The target was a lamin tail domain-containing protein from Myxococcia.

Target sequence: MPLVFEEVHATSERKKVNEEWFVLANHGSSPVNTAGLNVIVAPRGKRGSVLGQIDPGFVLQPGEKILILSGSPGKKSQGTPPERPGLKTYYLFSPVPLLAGDGTTIRWTLNQVDVAKVTYAAAALDGVTAAVTDGGAPEPAL

Starting binder sequence: DEMFELLSLLGNPEPIENGGVVKVRKKDIKRMGEDKFDDILDRLMKKFVVRAAYDPKIETYIMRAYYKTEEDEEAAANQ

Predicted starting complex, target first:
């Protein structure tokens, strides 16, 4: 069940929370249900904290993508979300951006097992330095 | 019930385990106005745990609200 962070976009303005976003894709050959996955955010070298649980989730068919916005739906004060009209979207309802700096990790977990993981690096292509699928091994997106 | 009163401003809510769910069409947000939608959402978020996803096939937000637990309230206080 390989979920992969394909895109990571940081915001330069703290109040523009919805200009921080992520794209996950199902790189596997079977459908993936995202409902009930926990989202954990950790600064470099720190123990992560649970931001929340994916609810409601979506079943992602092979090759299907989901857009994750850090903020809340419909809030113009949180900036302009990316234009992805055909993409299923999930909102994290964070009042602030999650990506505090290089080395910040975002994990989706089920029963304390990593399902998807990304480490942020501003200099990397699409903001991704490593992608981790089922089993924990890093796998480059490119 | 304040949760269901607020959810009813967004649509026709249904009960779920420990809360309620409502589907809010994109056109319904447009009709009520974004400012009113934001106000209702802020009021829900102050007292309840709110989750939302958008389904582009039906141009609809699926929004859920849950009653907070003692654990949720302690976590918020420690942020």
């Amino acid at each position: 069940m390989p979920l992969v962070f394909e895109e990571v976009h940081a915001t330069s303005e703290r109040k523009k929370v919805n200009e921080e976003w992520f794209v996950l894709a199902n790189h596997g050959s079977s459908p993936v249900n995202t409902a009930g996955l926990n989202v954990i955010v950790a600064p470099r070298g720190k123990r992560g904290s649970v931001l929340g649980q994916i609810d409601p989730g979506f079943v992602l068919q092979p090759g299907e993508k989901i857009l994750i916005l850090s903020g809340s739906p419909g809030k113009k004060s949180q900036g302009t979300p990316p234009e992805r009209p055909g993409l299923k979207t999930y909102y994290l309802f964070s009042p602030v951006p999650l990506l505090a700096g290089d080395g910040t990790t975002i994990r989706w977990t089920l029963n304390q097992v990593d399902v998807a993981k990304v480490t942020y690096a501003a200099a990397a292509l699409d903001g991704v330095t490593a992608a981790v699928t089922d089993g924990g091994a890093p796998e480059p997106a490119l | 019930d304040e949760m269901f009163e607020l959810l009813s401003l967004l649509g026709n809510p249904e009960p779920i385990e420990n809360g309620g769910v409502v589907k809010v069409r994109k056109k319904d947000i447009k009709r009520m106005g974004e400012d009113k939608f934001d106000d209702i959402l802020d009021r829900l978020m102050k007292k309840f745990v709110v989750r939302a996803a958008y389904d582009p096939k039906i141009e609809t937000y699926i929004m859920r609200a849950y009653y907070k637990t003692e654990e949720d309230e302690e976590a918020a206080a420690n942020q």

All structures and outcomes described here were predicted by computation, and none was measured experimentally.

## Round 1: F37K and A52P

Together, F37K and A52P were predicted to be highly unfavorable for binding. In the parent sequence, Phe37 lay against target Pro73 and Gly74, while Ala52 touched target Phe93 and formed a backbone hydrogen bond with target Tyr91. The variant could not be placed reliably. Proline lacks an amide hydrogen and probably disturbed this strand pairing, although lysine may also have suited the nonpolar contact poorly.

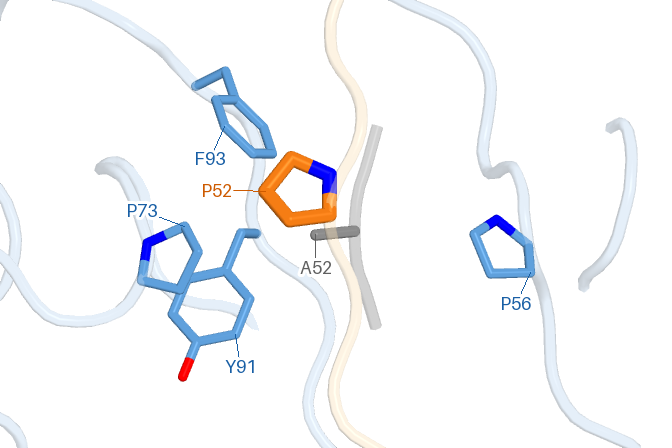
A52P overlaid on the parent pose near target Pro73, Tyr91 and Phe93, with the old side chain gray, the new one orange and target residues blue. Throughout, dashed lines are the polar contacts of just the one model drawn; the discussion ignores those that don't recur across predictions.

## Round 2: E34Q and I62V

With E34Q and I62V, modelled binding dropped. Binder residue 34 exchanged its salt bridge to target Lys76 for a hydrogen bond to the target's Gly74 backbone, and binder Asp35 took over the bridge. Val62, one carbon smaller than isoleucine, no longer reached target Pro56, a loss that may have contributed.

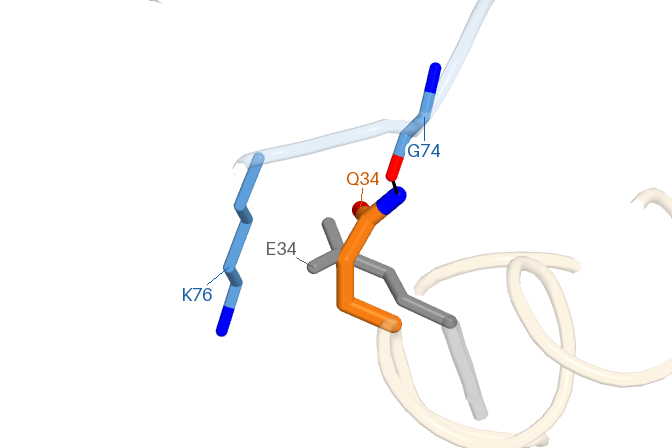
E34Q with target Gly74 and Lys76.

## Round 3: A52D and Y54G

The predicted effect of A52D and Y54G was a large reduction in binding. Binder Ala52 and Tyr54 had paired through their backbones with target Tyr91 and Thr89, but the variant had no dependable binding mode. Aspartate and glycine both favor strands poorly, and aspartate would have brought charge close to target Phe93.

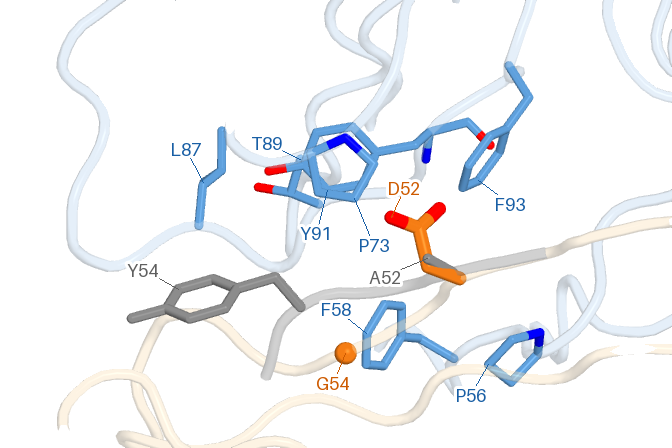
A52D and Y54G overlaid on the parent pose near target Thr89, Tyr91 and Phe93.

## Round 4: D38E

Once D38E was made, the binder was expected to grip the target more tightly, and the substitution was retained. Glu38 preserved the contact with target Lys75 and added a hydrogen bond to the backbone of target Lys76, whose salt bridge passed from binder Glu34 to Asp35. The extra methylene presumably extended the carboxylate's reach, and glutamate also suits a helix better than aspartate.

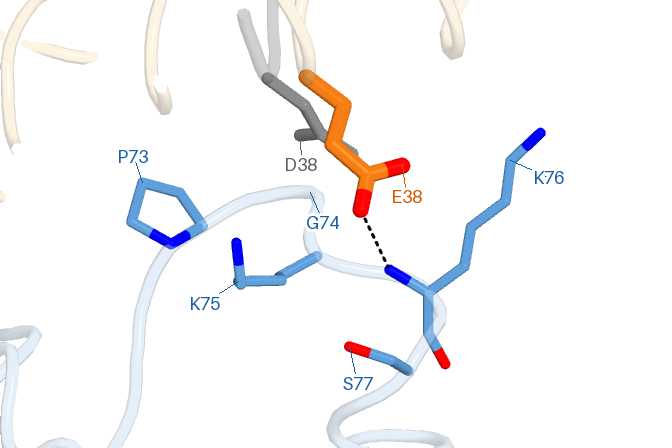
D38E beside the target loop from Pro73 to Ser77.

## Round 5: E14I and I40V

The substitutions E14I and I40V brought a predicted improvement, and both entered the parent sequence. Neither binder position touched the target consistently, before or after, so contacts did not explain the gain. Isoleucine's preference for strands may have helped at position 14.

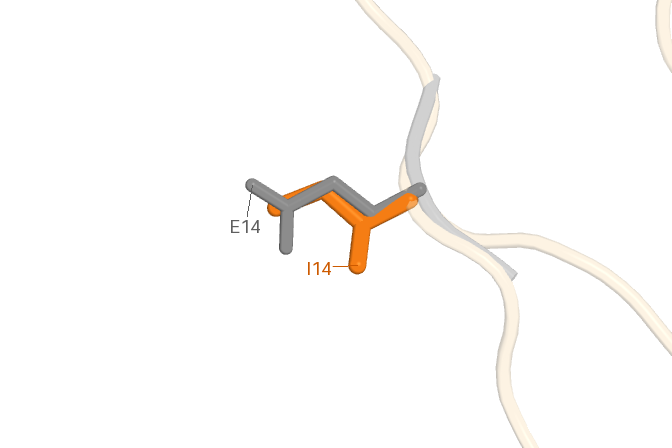
E14I, with no target residue near enough to be drawn.

## Round 6: P56W and Y61D

P56W with Y61D was strongly unfavorable for computed binding. Binder Pro56 had rested against the target's Gly86–Lys88 loop, and binder Tyr61 against target Pro73 and Tyr91. No credible complex emerged. Tryptophan may have crowded the loop, while aspartate would have replaced a broad aromatic surface with a small charged group.

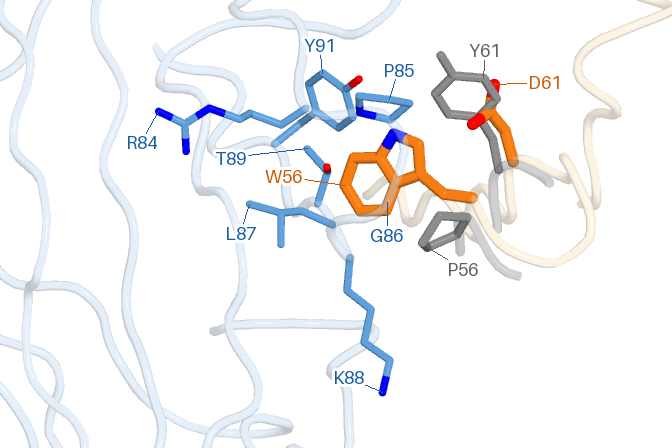
P56W and Y61D overlaid on the parent pose near target Gly86, Leu87, Lys88 and Tyr91.

## Round 7: F37I and P56A

When F37I and P56A were tried, predicted binding fell steeply. Binder Ile37 lost the phenylalanine's contact with target Gly74, and Ala56 reached target Gly86 and Leu87 but no longer Lys88. The hydrogen bond from binder Glu38 also disappeared. Nonpolar character alone therefore seemed insufficient at one or both positions, where the shape of a ring may have mattered.

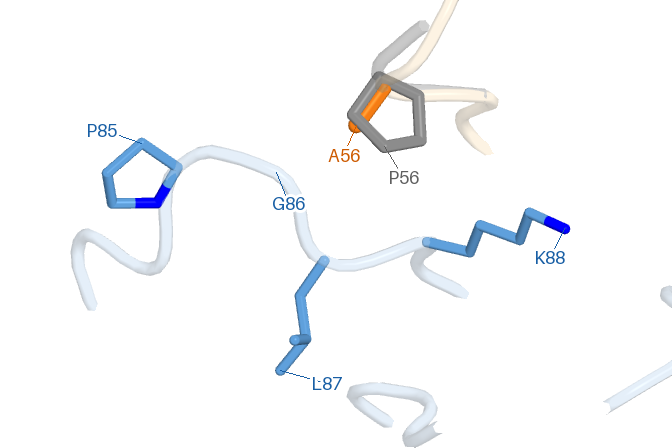
P56A with target Gly86, Leu87 and Lys88.

## Round 8: R51Y and A53G

Judged against the parent sequence, R51Y and A53G greatly reduced modelled binding. Binder Tyr51 retained the arginine's contact with target Asp55 and added one with target Pro56, but offered no positive charge. Binder Ala53 had touched target Pro56 and Phe58, whereas Gly53 only grazed target Thr89 and Tyr90. Losing the methyl group plausibly left a gap and loosened the strand.

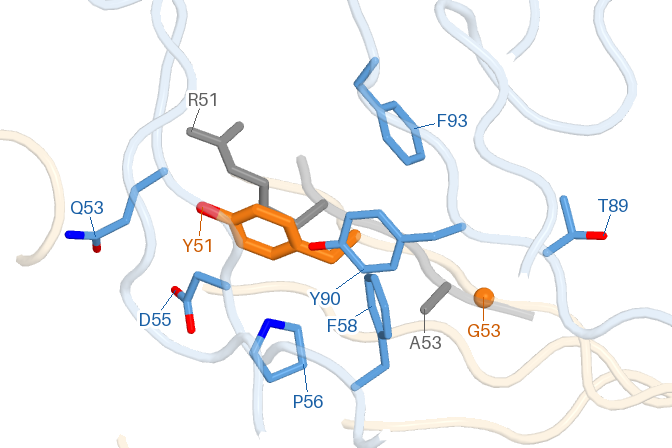
R51Y and A53G with target Asp55, Pro56, Phe58, Thr89 and Tyr90.

## Round 9: R51N and Y61K

After R51N and Y61K, the binder was predicted to hold the target far more loosely, and its position became uncertain. Asparagine lacked the length and charge of binder Arg51, which had lain against target Asp55. Lysine, like aspartate earlier, could not supply the ring that binder Tyr61 had presented to target Pro73 and Tyr91. Either loss could have been responsible.

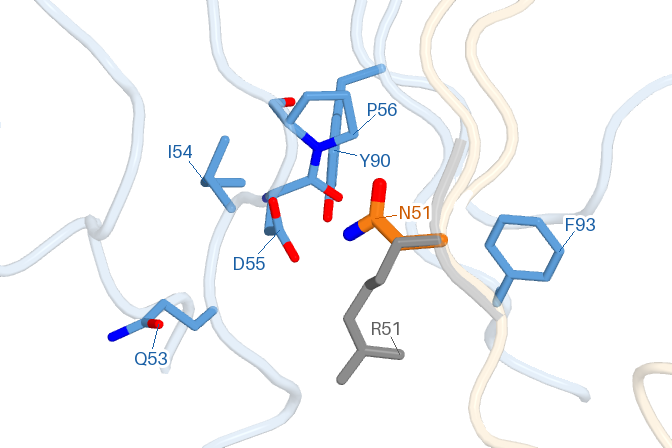
R51N overlaid on the parent pose near target Gln53, Asp55 and Tyr90.

## Round 10: D35Q and I62Y

Introducing D35Q and I62Y led to a decline in computed binding. Neutral Gln35 gave up the binder's salt bridge to target Lys76, and Tyr62 only brushed target Pro56. Binder Glu38 lost its hydrogen bond as well. Since both a smaller and a larger residue had now diminished the contact at position 62, isoleucine appeared to fit particularly well.

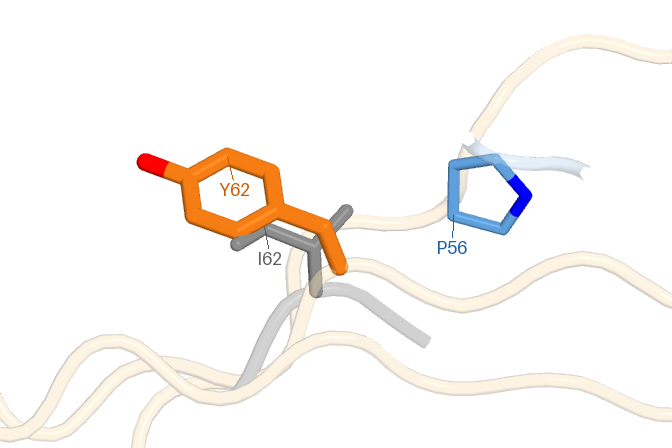
I62Y with target Pro56.

## Round 11: K26L and D35E

K26L and D35E were unfavorable for predicted binding. Binder position 26 stayed clear of the target, while Glu35 failed to maintain the salt bridge to target Lys76 despite keeping its charge. As with glutamine, the longer side chain may have been poorly positioned, though an effect of Leu26 on the fold could not be excluded.

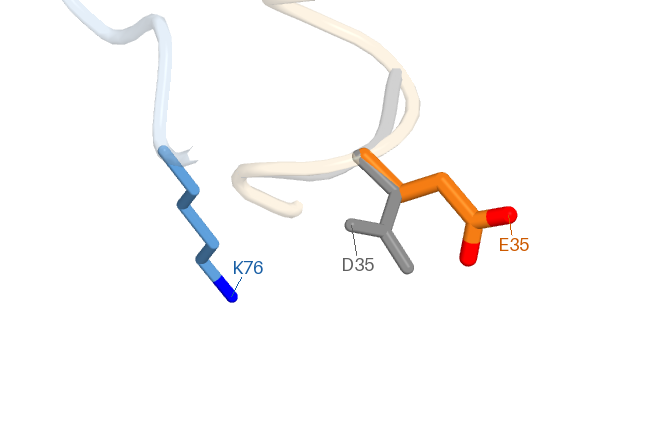
D35E with target Lys76.

## Round 12: L41Y and V50Y

With L41Y and V50Y, binding dropped sharply in the model. Binder Leu41 had touched target Pro73, and Tyr41 extended this to target Ser72 and Lys75, with hydrogen bonds to the Pro73 and Lys75 backbone. Binder position 50 remained against target Phe93. The added contacts did not account for the result, but two bulky rings may have strained a region suited to smaller side chains.

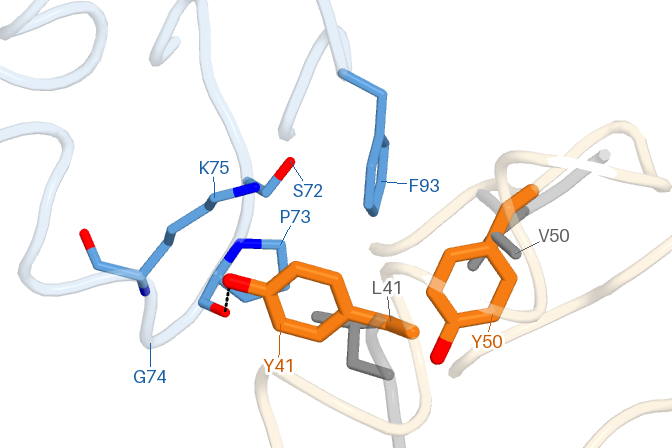
L41Y and V50Y with target Ser72, Pro73, Lys75 and Phe93.

## Round 13: R51P and I62L

The computed effect of R51P and I62L was a severe reduction in binding. Binder Arg51 and Ile62 had contacted target Asp55 and Pro56, respectively, but the variant found no reliable placement. Proline removed the positive charge and probably distorted the pairing strand, so the cost of leucine's different branching remained unknown.

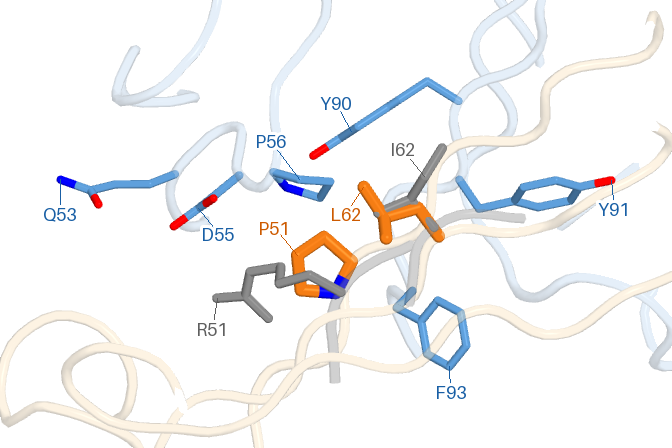
R51P and I62L overlaid on the parent pose near target Asp55, Pro56 and Tyr91.

## Round 14: P56L and R64L

Carrying P56L and R64L, the binder was expected to grip much more weakly, and no trustworthy complex was obtained. Binder Arg64 had touched target Pro56 and formed a salt bridge with target Asp55, which leucine could not reproduce. Like tryptophan and alanine, Leu56 also lacked the rigidity that may have shaped the binder's loop against target Gly86–Lys88.

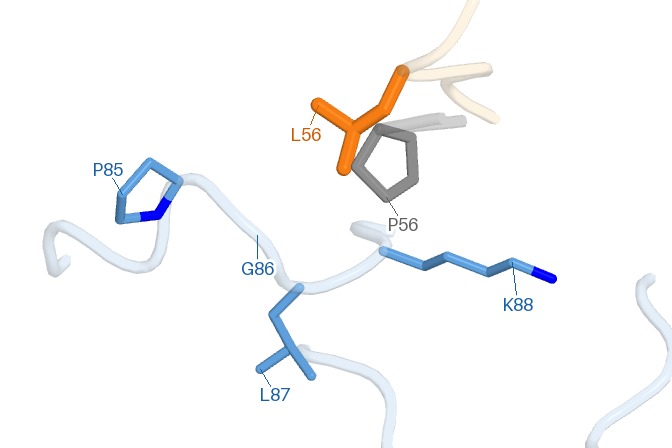
P56L with target Gly86, Leu87 and Lys88.

## Round 15: I58T and Y66K

The pair I58T and Y66K improved predicted binding and was carried forward. Binder loop position 58 made no lasting target contact in either form. Binder Tyr66 had hydrogen-bonded to target Asp55, whereas Lys66 formed a salt bridge with it and a hydrogen bond to target Gln53. Binder Arg51 gained contacts with target Gln53 and Tyr90, although Asp35 and Glu38 lost their bonds to target Lys76. The added positive charge was the likeliest cause, but it was not tested alone.

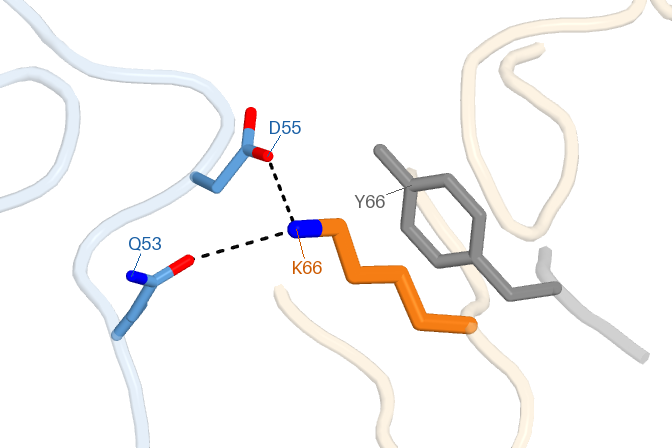
Y66K with target Gln53 and Asp55.

## Round 16: F37A and R51D

F37A combined with R51D was predicted to be very unfavorable, and the binding mode became indeterminate. Binder Phe37 had touched target Pro73, while Arg51 had hydrogen-bonded to the backbone of target Gln53 and Leu92 and lain along Asp55 and Tyr90. Alanine removed the ring, and aspartate probably repelled target Asp55.

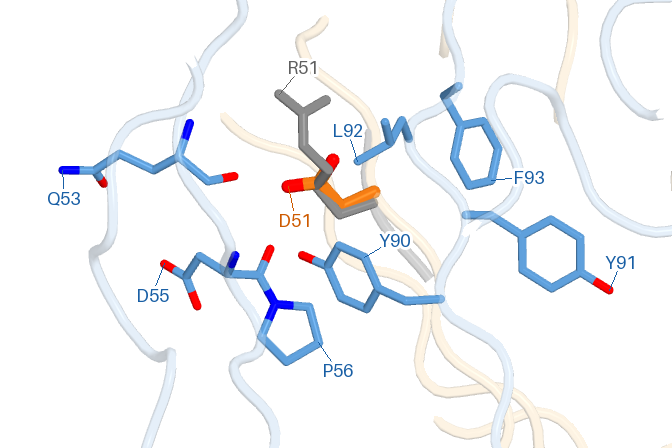
R51D overlaid on the parent pose near target Gln53, Asp55, Tyr90 and Leu92.

## The resulting design

The best design came from round 15 and carried E14I, D38E, I40V, I58T and Y66K. It was predicted to bind far better than the starting design, with a confidently modelled interface.

Final binder sequence: DEMFELLSLLGNPIPIENGGVVKVRKKDIKRMGEDKFEDVLDRLMKKFVVRAAYDPKTETYIMRAKYKTEEDEEAAANQ

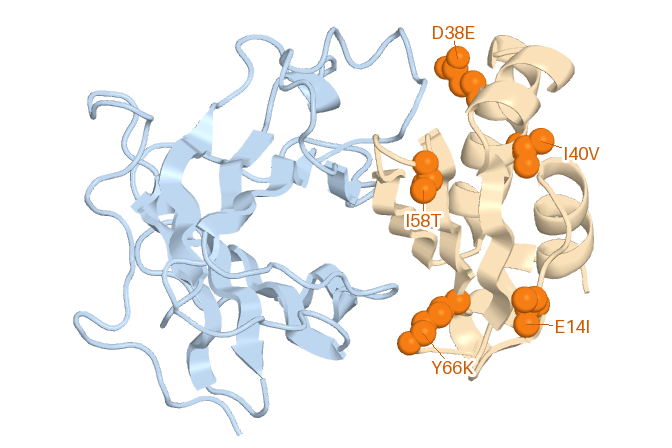
The final complex, with the target pale blue, the binder pale orange and side chains differing from the start as orange spheres.

The predictions favored a binder strand that paired with target Thr89 and Tyr91 through residues 54 and 52, with alanine at 52 and 53. Around it, target Pro73 and Phe93 were covered by the binder's aromatic Phe37 and Tyr61 and aliphatic Leu41, Met45 and Val50. Binder Pro56 fitted the target's Gly86–Lys88 loop, and binder Ile62 met target Pro56. Complementary charges flanked this core, with binder Arg51, Arg64 and Lys66 around target Asp55, and binder Glu34, Glu38 and Asp42 facing target Lys75 and Lys76, although the partners of Lys76 varied.

The predictions disfavored proline or glycine in the pairing strand, charge at the nonpolar contacts, tyrosines at 41 and 50 together, and replacement of binder Phe37, Arg51, Pro56 or Ile62. Because these changes were all made in pairs, the individual preferences remained inferences.